# Antibody Fv variants against a helix-turn-helix DNA binding domain protein

The surface that the Fv covers on this helix-turn-helix DNA binding domain protein is mostly helical, with some adjoining loop. It mixes nonpolar side chains with charged ones, more of them acidic than basic. All structures, and all judgments of whether an edit strengthens, weakens or preserves binding, come from computation rather than measurement.

Target sequence: MLSTGATISRTVENLLAIMVSEDRDRLAGSTVRRVYSEKLKALATHLGVSEAYLPRKIQAGTWDAKELDQLAEFFEMWPGDFVPGPGDAETETEKA

Starting Fv: VH: QVQLQESGAELVRPGASVKLSCKASGYTSTLAYMNWVKQRPGQGLEWIGNIYVDDGITNYNQKFKDKATLTVDKSSNTAYIQLSSPTSEDSAVYYCTRTRLVKSYWGQGTTLTVSA VL: DIQLTQSPALMSASPGEKVTMTCSASSSVDRMYWYQQKPRSSPKPWIYLASNLESGVPARFSGSGSGTSYSLTISSMEAEDAATYYCQQSSGSSSTFGGGTKLELK

Computed backbone of the complex, before any changes:
Amino acid sequence: MLSTGATISRTVENLLAIMVSEDRDRLAGSTVRRVYSEKLKALATHLGVSEAYLPRKIQAGTWDAKELDQLAEFFEMWPGDFVPGPGDAETETEKA
Amino acid sequence: QVQLQESGAELVRPGASVKLSCKASGYTSTLAYMNWVKQRPGQGLEWIGNIYVDDGITNYNQKFKDKATLTVDKSSNTAYIQLSSPTSEDSAVYYCTRTRLVKSYWGQGTTLTVSA
Amino acid sequence: DIQLTQSPALMSASPGEKVTMTCSASSSVDRMYWYQQKPRSSPKPWIYLASNLESGVPARFSGSGSGTSYSLTISSMEAEDAATYYCQQSSGSSSTFGGGTKLELK
């Protein structure tokens, strides 16, 4: 069973992969590495952290409530969407 | 969070060009698609096409390529659909939707009536 | 372009019955969505990425499937579930809706 922080990080990674896939479909000639780097930079800017720090943060799964709200804002989702489990992942009462 | 405000209902004569708008508000990125969906009374949903807000790149359902023109004003996060040479077949509710990766958001719809 | 066929086009269910409707695609689908629409209302996002319930959707709803075959299930029908349900596929750059399944309370 993944921790809550690791689950959030996996969701973030899945969403970044979708961003990369969409850009590569839209923009001919792009590479995965370059597009991923651009999306990681955009997310780092939104969170107010350095590009160097963000990959370590994702791997460590060290998300607080403010950062979860910023992720939800960036991806235009609800904080509960980042938590596992159909149905119960949408419970607002479980916000940190 | 994201709210979509569509322009008001329109009544037009056949052949008169019409342009509908949809403004996205709340925290909204330019890294999203704005879509248009048509629904005639008592009928299903038809995807017309979309436009990526950041770069204006469009994709169209082949059925609508000669009917609809999609544009976007990036600075106001407002999408537009222009319908050329409207006929009674174009009388429908037009929904604006916003797709940010895996989630989509829907406006309330704009009713277009093309008088015979 | 991917065509979606929803089956059945029309169905009825009594309160408490299990309801299952299907959405078949002409080729493999990237992302699958379901919408609920009641008369005189806009479609409401209901299920995203085949199996994730939108906020506020009752737990009796579920979605499943992959590739070309998808389904929406209601474990126990309630009167408020009477509506038309649409499936939608999207690749970002292209999208298609199914023809809809109208679910009536019997």

Numbering is sequential along each chain. Binder residues are marked VH or VL, and unmarked residues belong to the target. Each step is made on, and compared with, the reference: the best design so far, initially the starting Fv.

## Step 1. VH D55Y/VL Y48L

VH D55Y/VL Y48L is expected to reduce affinity sharply. In the reference, VH Asp55 in CDR-H2 forms a salt bridge with Arg26, and framework residue VL Tyr48 hydrogen-bonds to Asp81. Neither replacement has the chemistry to reproduce its predecessor's bond. The variant cannot be placed reliably on the target, and the two effects cannot be separated.

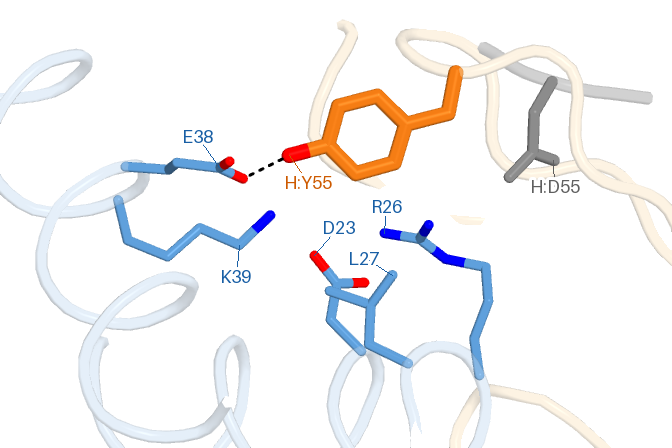
VH D55Y near Asp23, Arg26 and Leu27, with the old side chain gray, the new one orange and target residues blue. Only one of the repeated predictions is pictured each time, with dashes for its possible hydrogen bonds; the text counts only contacts that most of the models share.

## Step 2. VH Y52L

With VH Y52L, the Fv is far less likely to bind, by the model. Leucine still lies against Arg26, as the CDR-H2 tyrosine does, but nearby VH Ile57 loses its contact with that residue. A flat aromatic ring probably supports the guanidinium group better than a branched aliphatic chain.

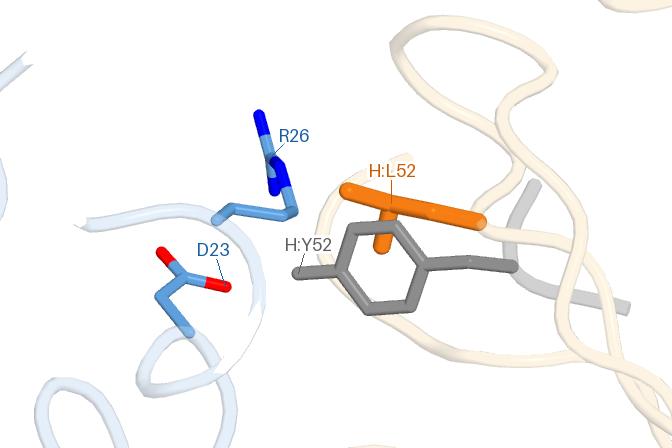
VH Y52L with Asp23 and Arg26.

## Step 3. VH S29N/VL L53K

VH S29N/VL L53K is expected to leave affinity about unchanged, so the reference stands. In CDR-H1, VH Asn29 keeps the serine's main-chain hydrogen bond to Glu76 and adds a bond to the Phe74 backbone, without evident benefit. VL position 53, in CDR-L2, has no persistent target contact as either leucine or lysine.

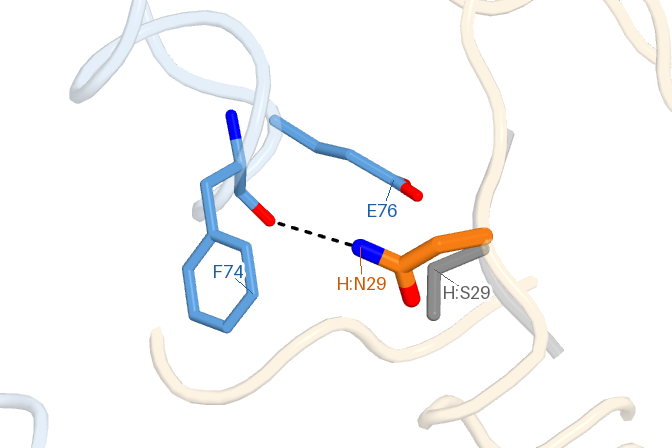
VH S29N with Phe74 and Glu76.

## Step 4. VH R98Q

A large reduction in affinity is expected from VH R98Q. VH Arg98, at the base of CDR-H3, forms a salt bridge with Glu76 in the target loop. Glutamine is shorter and neutral, and the variant has no dependable modelled position. The charge pair appears to help anchor the Fv.

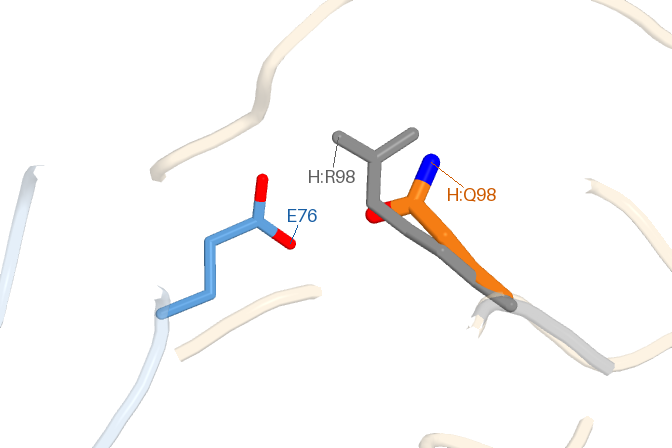
VH R98Q beside Glu76, with the variant superposed on the reference pose.

## Step 5. VH S29Y/D55V

The model makes VH S29Y/D55V much less likely to bind. VH Tyr29 rests on Phe74 and Glu76, replacing the serine's main-chain hydrogen bond, while VH Val55 only grazes Arg26 and cannot form a salt bridge. The Fv shifts: VH Tyr52 moves from Arg26 to Asp23, and VH Arg100 loses its bond to the Phe74 backbone. Either edit could contribute.

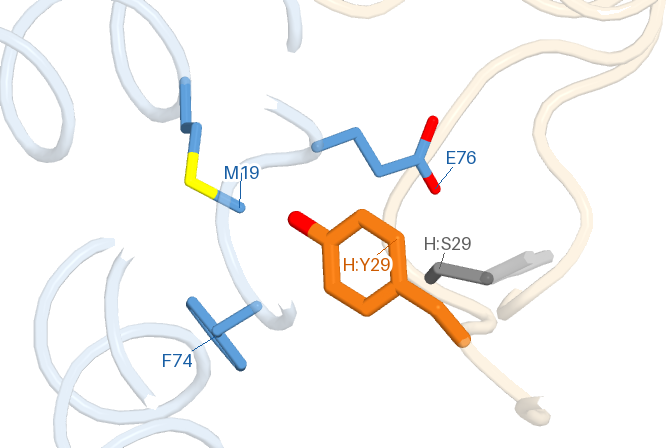
VH S29Y with Met19, Phe74 and Glu76.

## Step 6. VH Y52F/V102L

VH Y52F/V102L is expected to reduce affinity. VH Phe52 retains the ring contact with Arg26. In CDR-H3, VH Val102 lies against Leu15 and Met77, whereas the longer leucine meets Ile18 and Glu22, bonding to the latter through its main chain. VH Lys103 also leaves Met77. Weaker coverage of this nonpolar surface may be responsible, although the missing tyrosine hydroxyl could matter too.

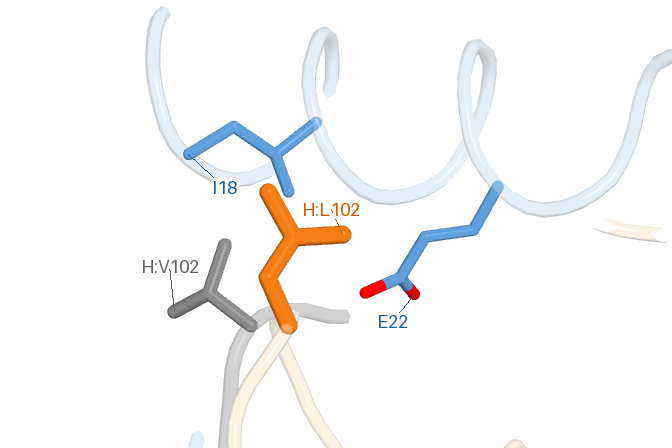
VH V102L with Ile18 and Glu22, with the reference superposed on the new pose.

## Step 7. VH D55G

VH D55G is less likely to bind, by the model. Glycine removes the salt bridge to Arg26, and VH Ile57 loses hold of the same arginine. VH Tyr52 gains a hydrogen bond to Arg26, but this apparently does not make up for the carboxylate.

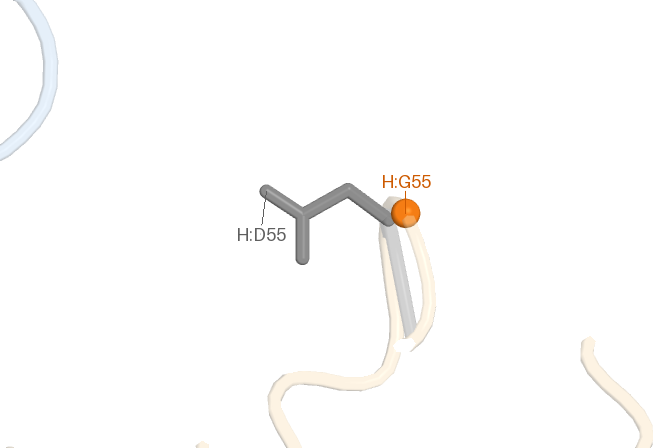
VH D55G, with the reference superposed on the new pose and no target residue near enough to draw.

## Step 8. VH L101I

VH L101I is expected to enhance affinity and becomes the reference. This CDR-H3 leucine contacts a hydrophobic patch formed by Leu15, Ile18, Met19 and Phe75. Isoleucine keeps all but Leu15, and adjacent VH Arg100 gains a salt bridge with Glu76. Since the two side chains are isomers, the gain plausibly reflects shape, with β-branching seating the loop better.

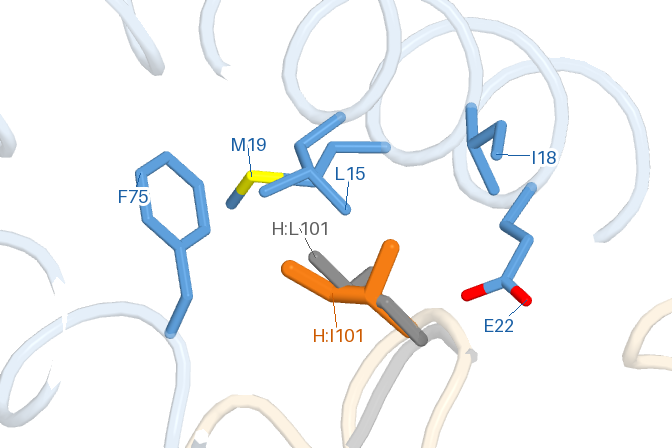
VH L101I among Leu15, Ile18, Met19, Glu22 and Phe75.

## Step 9. VH Y52L

On the new reference, VH Y52L is expected to reduce affinity greatly. As in step 2, leucine touches Arg26 while VH Ile57 disengages. VH Tyr27 also leaves Glu73, and VL Leu49 gains contact with Ile18. The repeated result supports a preference for an aromatic ring beside Arg26.

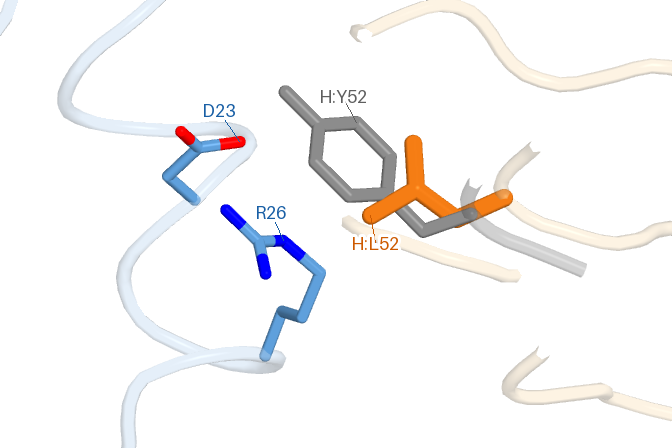
VH Y52L shown against Asp23 and Arg26.

## Step 10. VH D55S

VH D55S leaves the Fv far less likely to bind, by the model. The serine hardly reaches Arg26, the salt bridge is gone, and VH Ile57 again loses its contact. A neutral polar group seems a poor substitute for a negative charge. The contacts do not explain why the predicted penalty is larger than that of glycine.

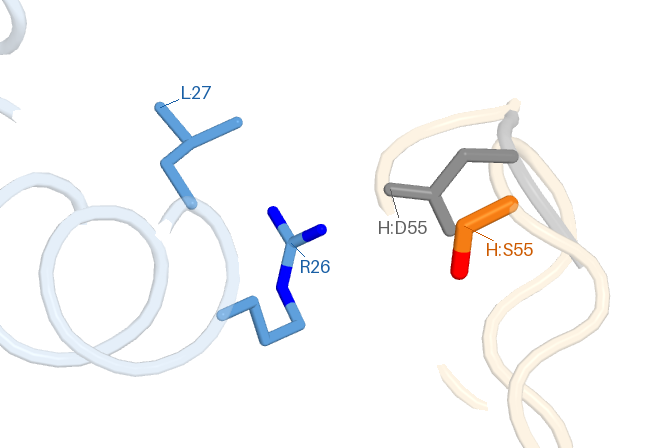
VH D55S with Arg26 and Leu27.

## Step 11. VH Y27R/L31W

No appreciable change in affinity is expected from VH Y27R/L31W, and neither CDR-H1 edit is kept. VH Arg27 preserves the tyrosine's packing against Glu73 and adds a salt bridge to it. VH Leu31 has no stable target contact, whereas tryptophan spans Met19, Glu38, Lys39 and Ala42. VH Arg100, however, loses its salt bridge with Glu76, so gains and losses may cancel.

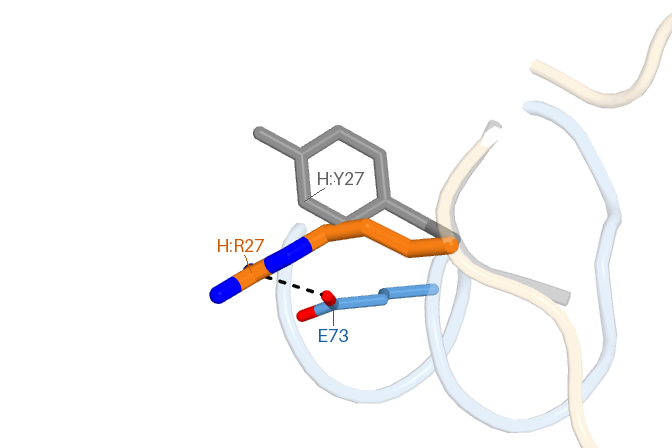
VH Y27R with Glu73.

## Step 12. VH Y27F

By the model, VH Y27F makes binding less likely. Without the hydroxyl, the ring contacts Glu76 instead of Glu73. Glu76 in turn loses its contact with VH Val2 and its main-chain bond from VH Ser29. A polar tip, which tyrosine and arginine both have, may help hold this side chain by Glu73.

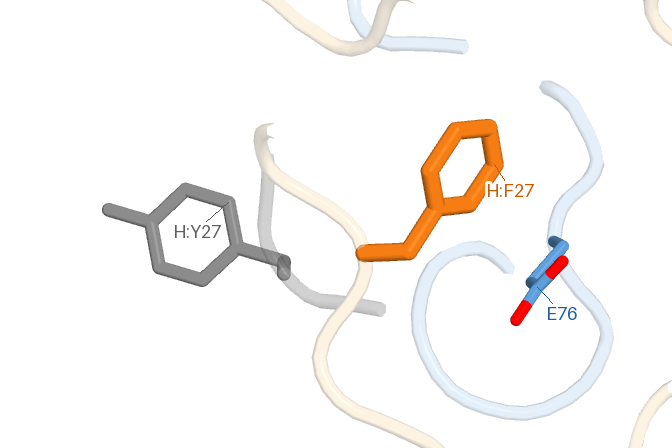
VH Y27F with Glu76, with the reference superposed on the new pose.

## Step 13. VH I101F

VH I101F is expected to reduce affinity substantially. Phenylalanine keeps the isoleucine's contacts with Met19 and Phe75 but exchanges Ile18 for Phe74, while VH Val102 picks up Ile18. The ring is probably too bulky to sit well in this patch, despite being hydrophobic.

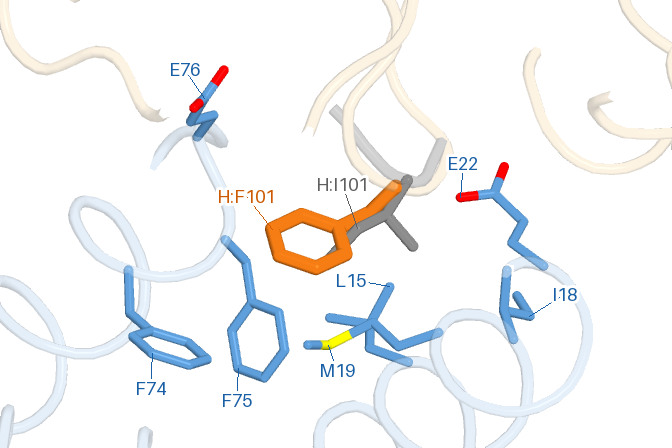
VH I101F among Leu15, Ile18, Met19, Phe74 and Phe75.

## Step 14. VH I101V

VH I101V is more likely to bind, by the model, and is carried forward as the reference. Valine retains Ile18 and Met19, gives up Phe75 and recovers Leu15. VL Leu49 in CDR-L2 now also meets Ile18. Together, leucine, isoleucine, phenylalanine and valine suggest that this site prefers a compact, β-branched side chain.

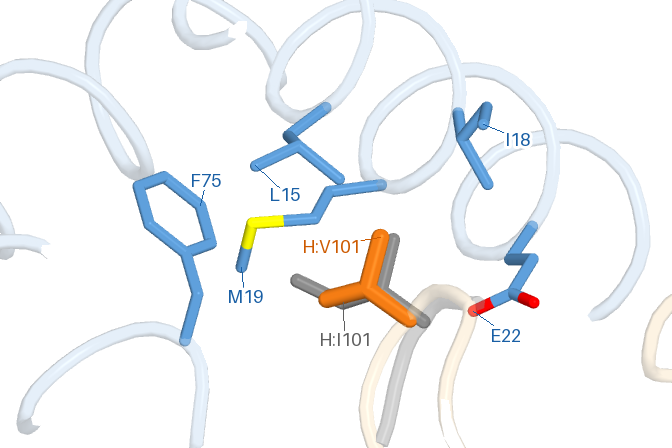
VH I101V among Leu15, Ile18, Met19, Glu22 and Phe75.

## Step 15. VH L31W/Y105V

Enhanced affinity is expected from VH L31W/Y105V, which becomes the reference. As in step 11, the large indole of VH Trp31 covers Met19, Glu38, Lys39 and Ala42, which leucine does not steadily reach. In CDR-H3, VH Val105 gives up the tyrosine's hydrogen bond to the Glu76 backbone and makes no lasting target contact.

VH Ser29 also releases Glu76, while VH Thr28 now hydrogen-bonds to that residue through both main chain and side chain, and to the Glu73 backbone. The added packing and rearranged bonds may both help. Neither edit is tested alone, so the credit belongs to the pair.

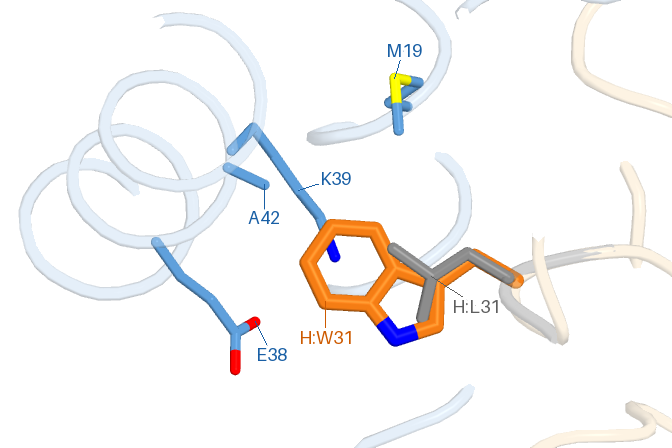
VH L31W with Met19, Glu38, Lys39 and Ala42.

## Step 16. VH T28N/VL Y48G

VH T28N/VL Y48G is much less likely to bind, by the model, and is not kept. VH Asn28 loses the threonine's hydrogen bonds to Glu73 and Glu76, only brushing the latter. Glycine removes the VL Tyr48 ring, which in the reference lies on Met77, and neighbouring VL Leu49 leaves Ile18. Both polar and nonpolar contacts disappear, and their shares of the predicted loss are unresolved.

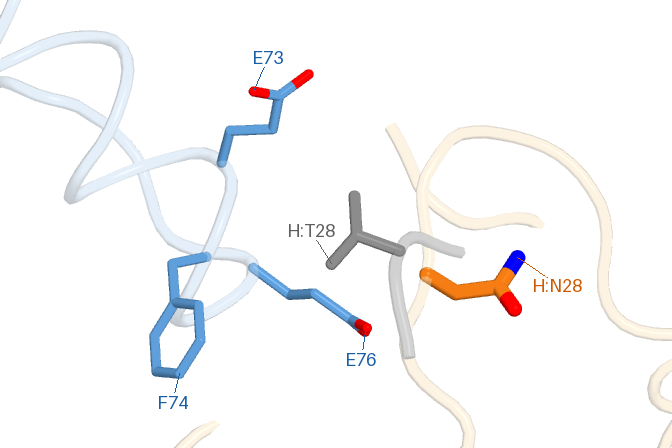
VH T28N with Glu73, Phe74 and Glu76.

## Final design and the target's preferences

The best design is that of step 15, which carries VH L31W/L101V/Y105V. Its interface is modelled with confidence, and it is predicted to be far more likely to bind than the starting Fv.

Final Fv: VH: QVQLQESGAELVRPGASVKLSCKASGYTSTWAYMNWVKQRPGQGLEWIGNIYVDDGITNYNQKFKDKATLTVDKSSNTAYIQLSSPTSEDSAVYYCTRTRVVKSVWGQGTTLTVSA VL: DIQLTQSPALMSASPGEKVTMTCSASSSVDRMYWYQQKPRSSPKPWIYLASNLESGVPARFSGSGSGTSYSLTISSMEAEDAATYYCQQSSGSSSTFGGGTKLELK

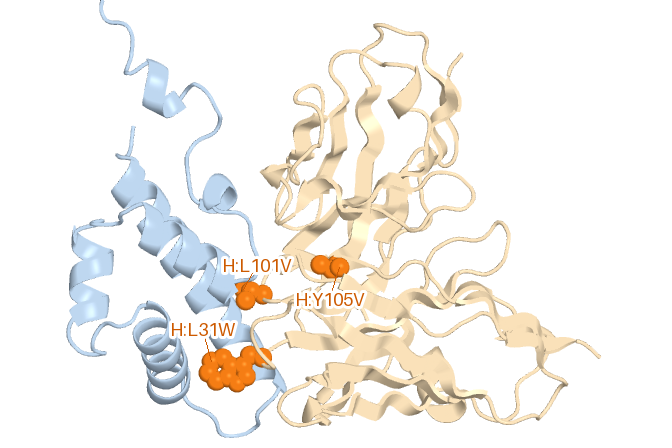
The final complex, with the target pale blue, the binder pale orange and side chains that differ from the start as orange spheres.

The predictions favor two charged anchors flanking a closely fitted hydrophobic contact. Arg26 is best met by a carboxylate at VH 55 and an aromatic ring at VH 52, supported by VH Ile57. Glu76 calls for the positive charge of VH Arg98. Between them, the patch around Leu15, Ile18 and Met19 favors a small β-branched residue at VH 101, with valine the best tried.

Other features have less direct support. These are tryptophan at VH 31 together with valine at VH 105, hydrogen bonding from VH Thr28, and nonpolar contact with Met77 from VH Val102 and VL Tyr48. The salt bridges from VH Lys103 to Asp81 and from VL Arg31 to Glu22 appear in both the starting and final models but are untested.

The predictions disfavor neutralizing either anchor, placing leucine at VH 52, putting a bulky ring at VH 101 and removing the hydroxyl of VH Tyr27. They also caution against choosing edits for added contacts alone, since new bonds can come with no expected gain in affinity.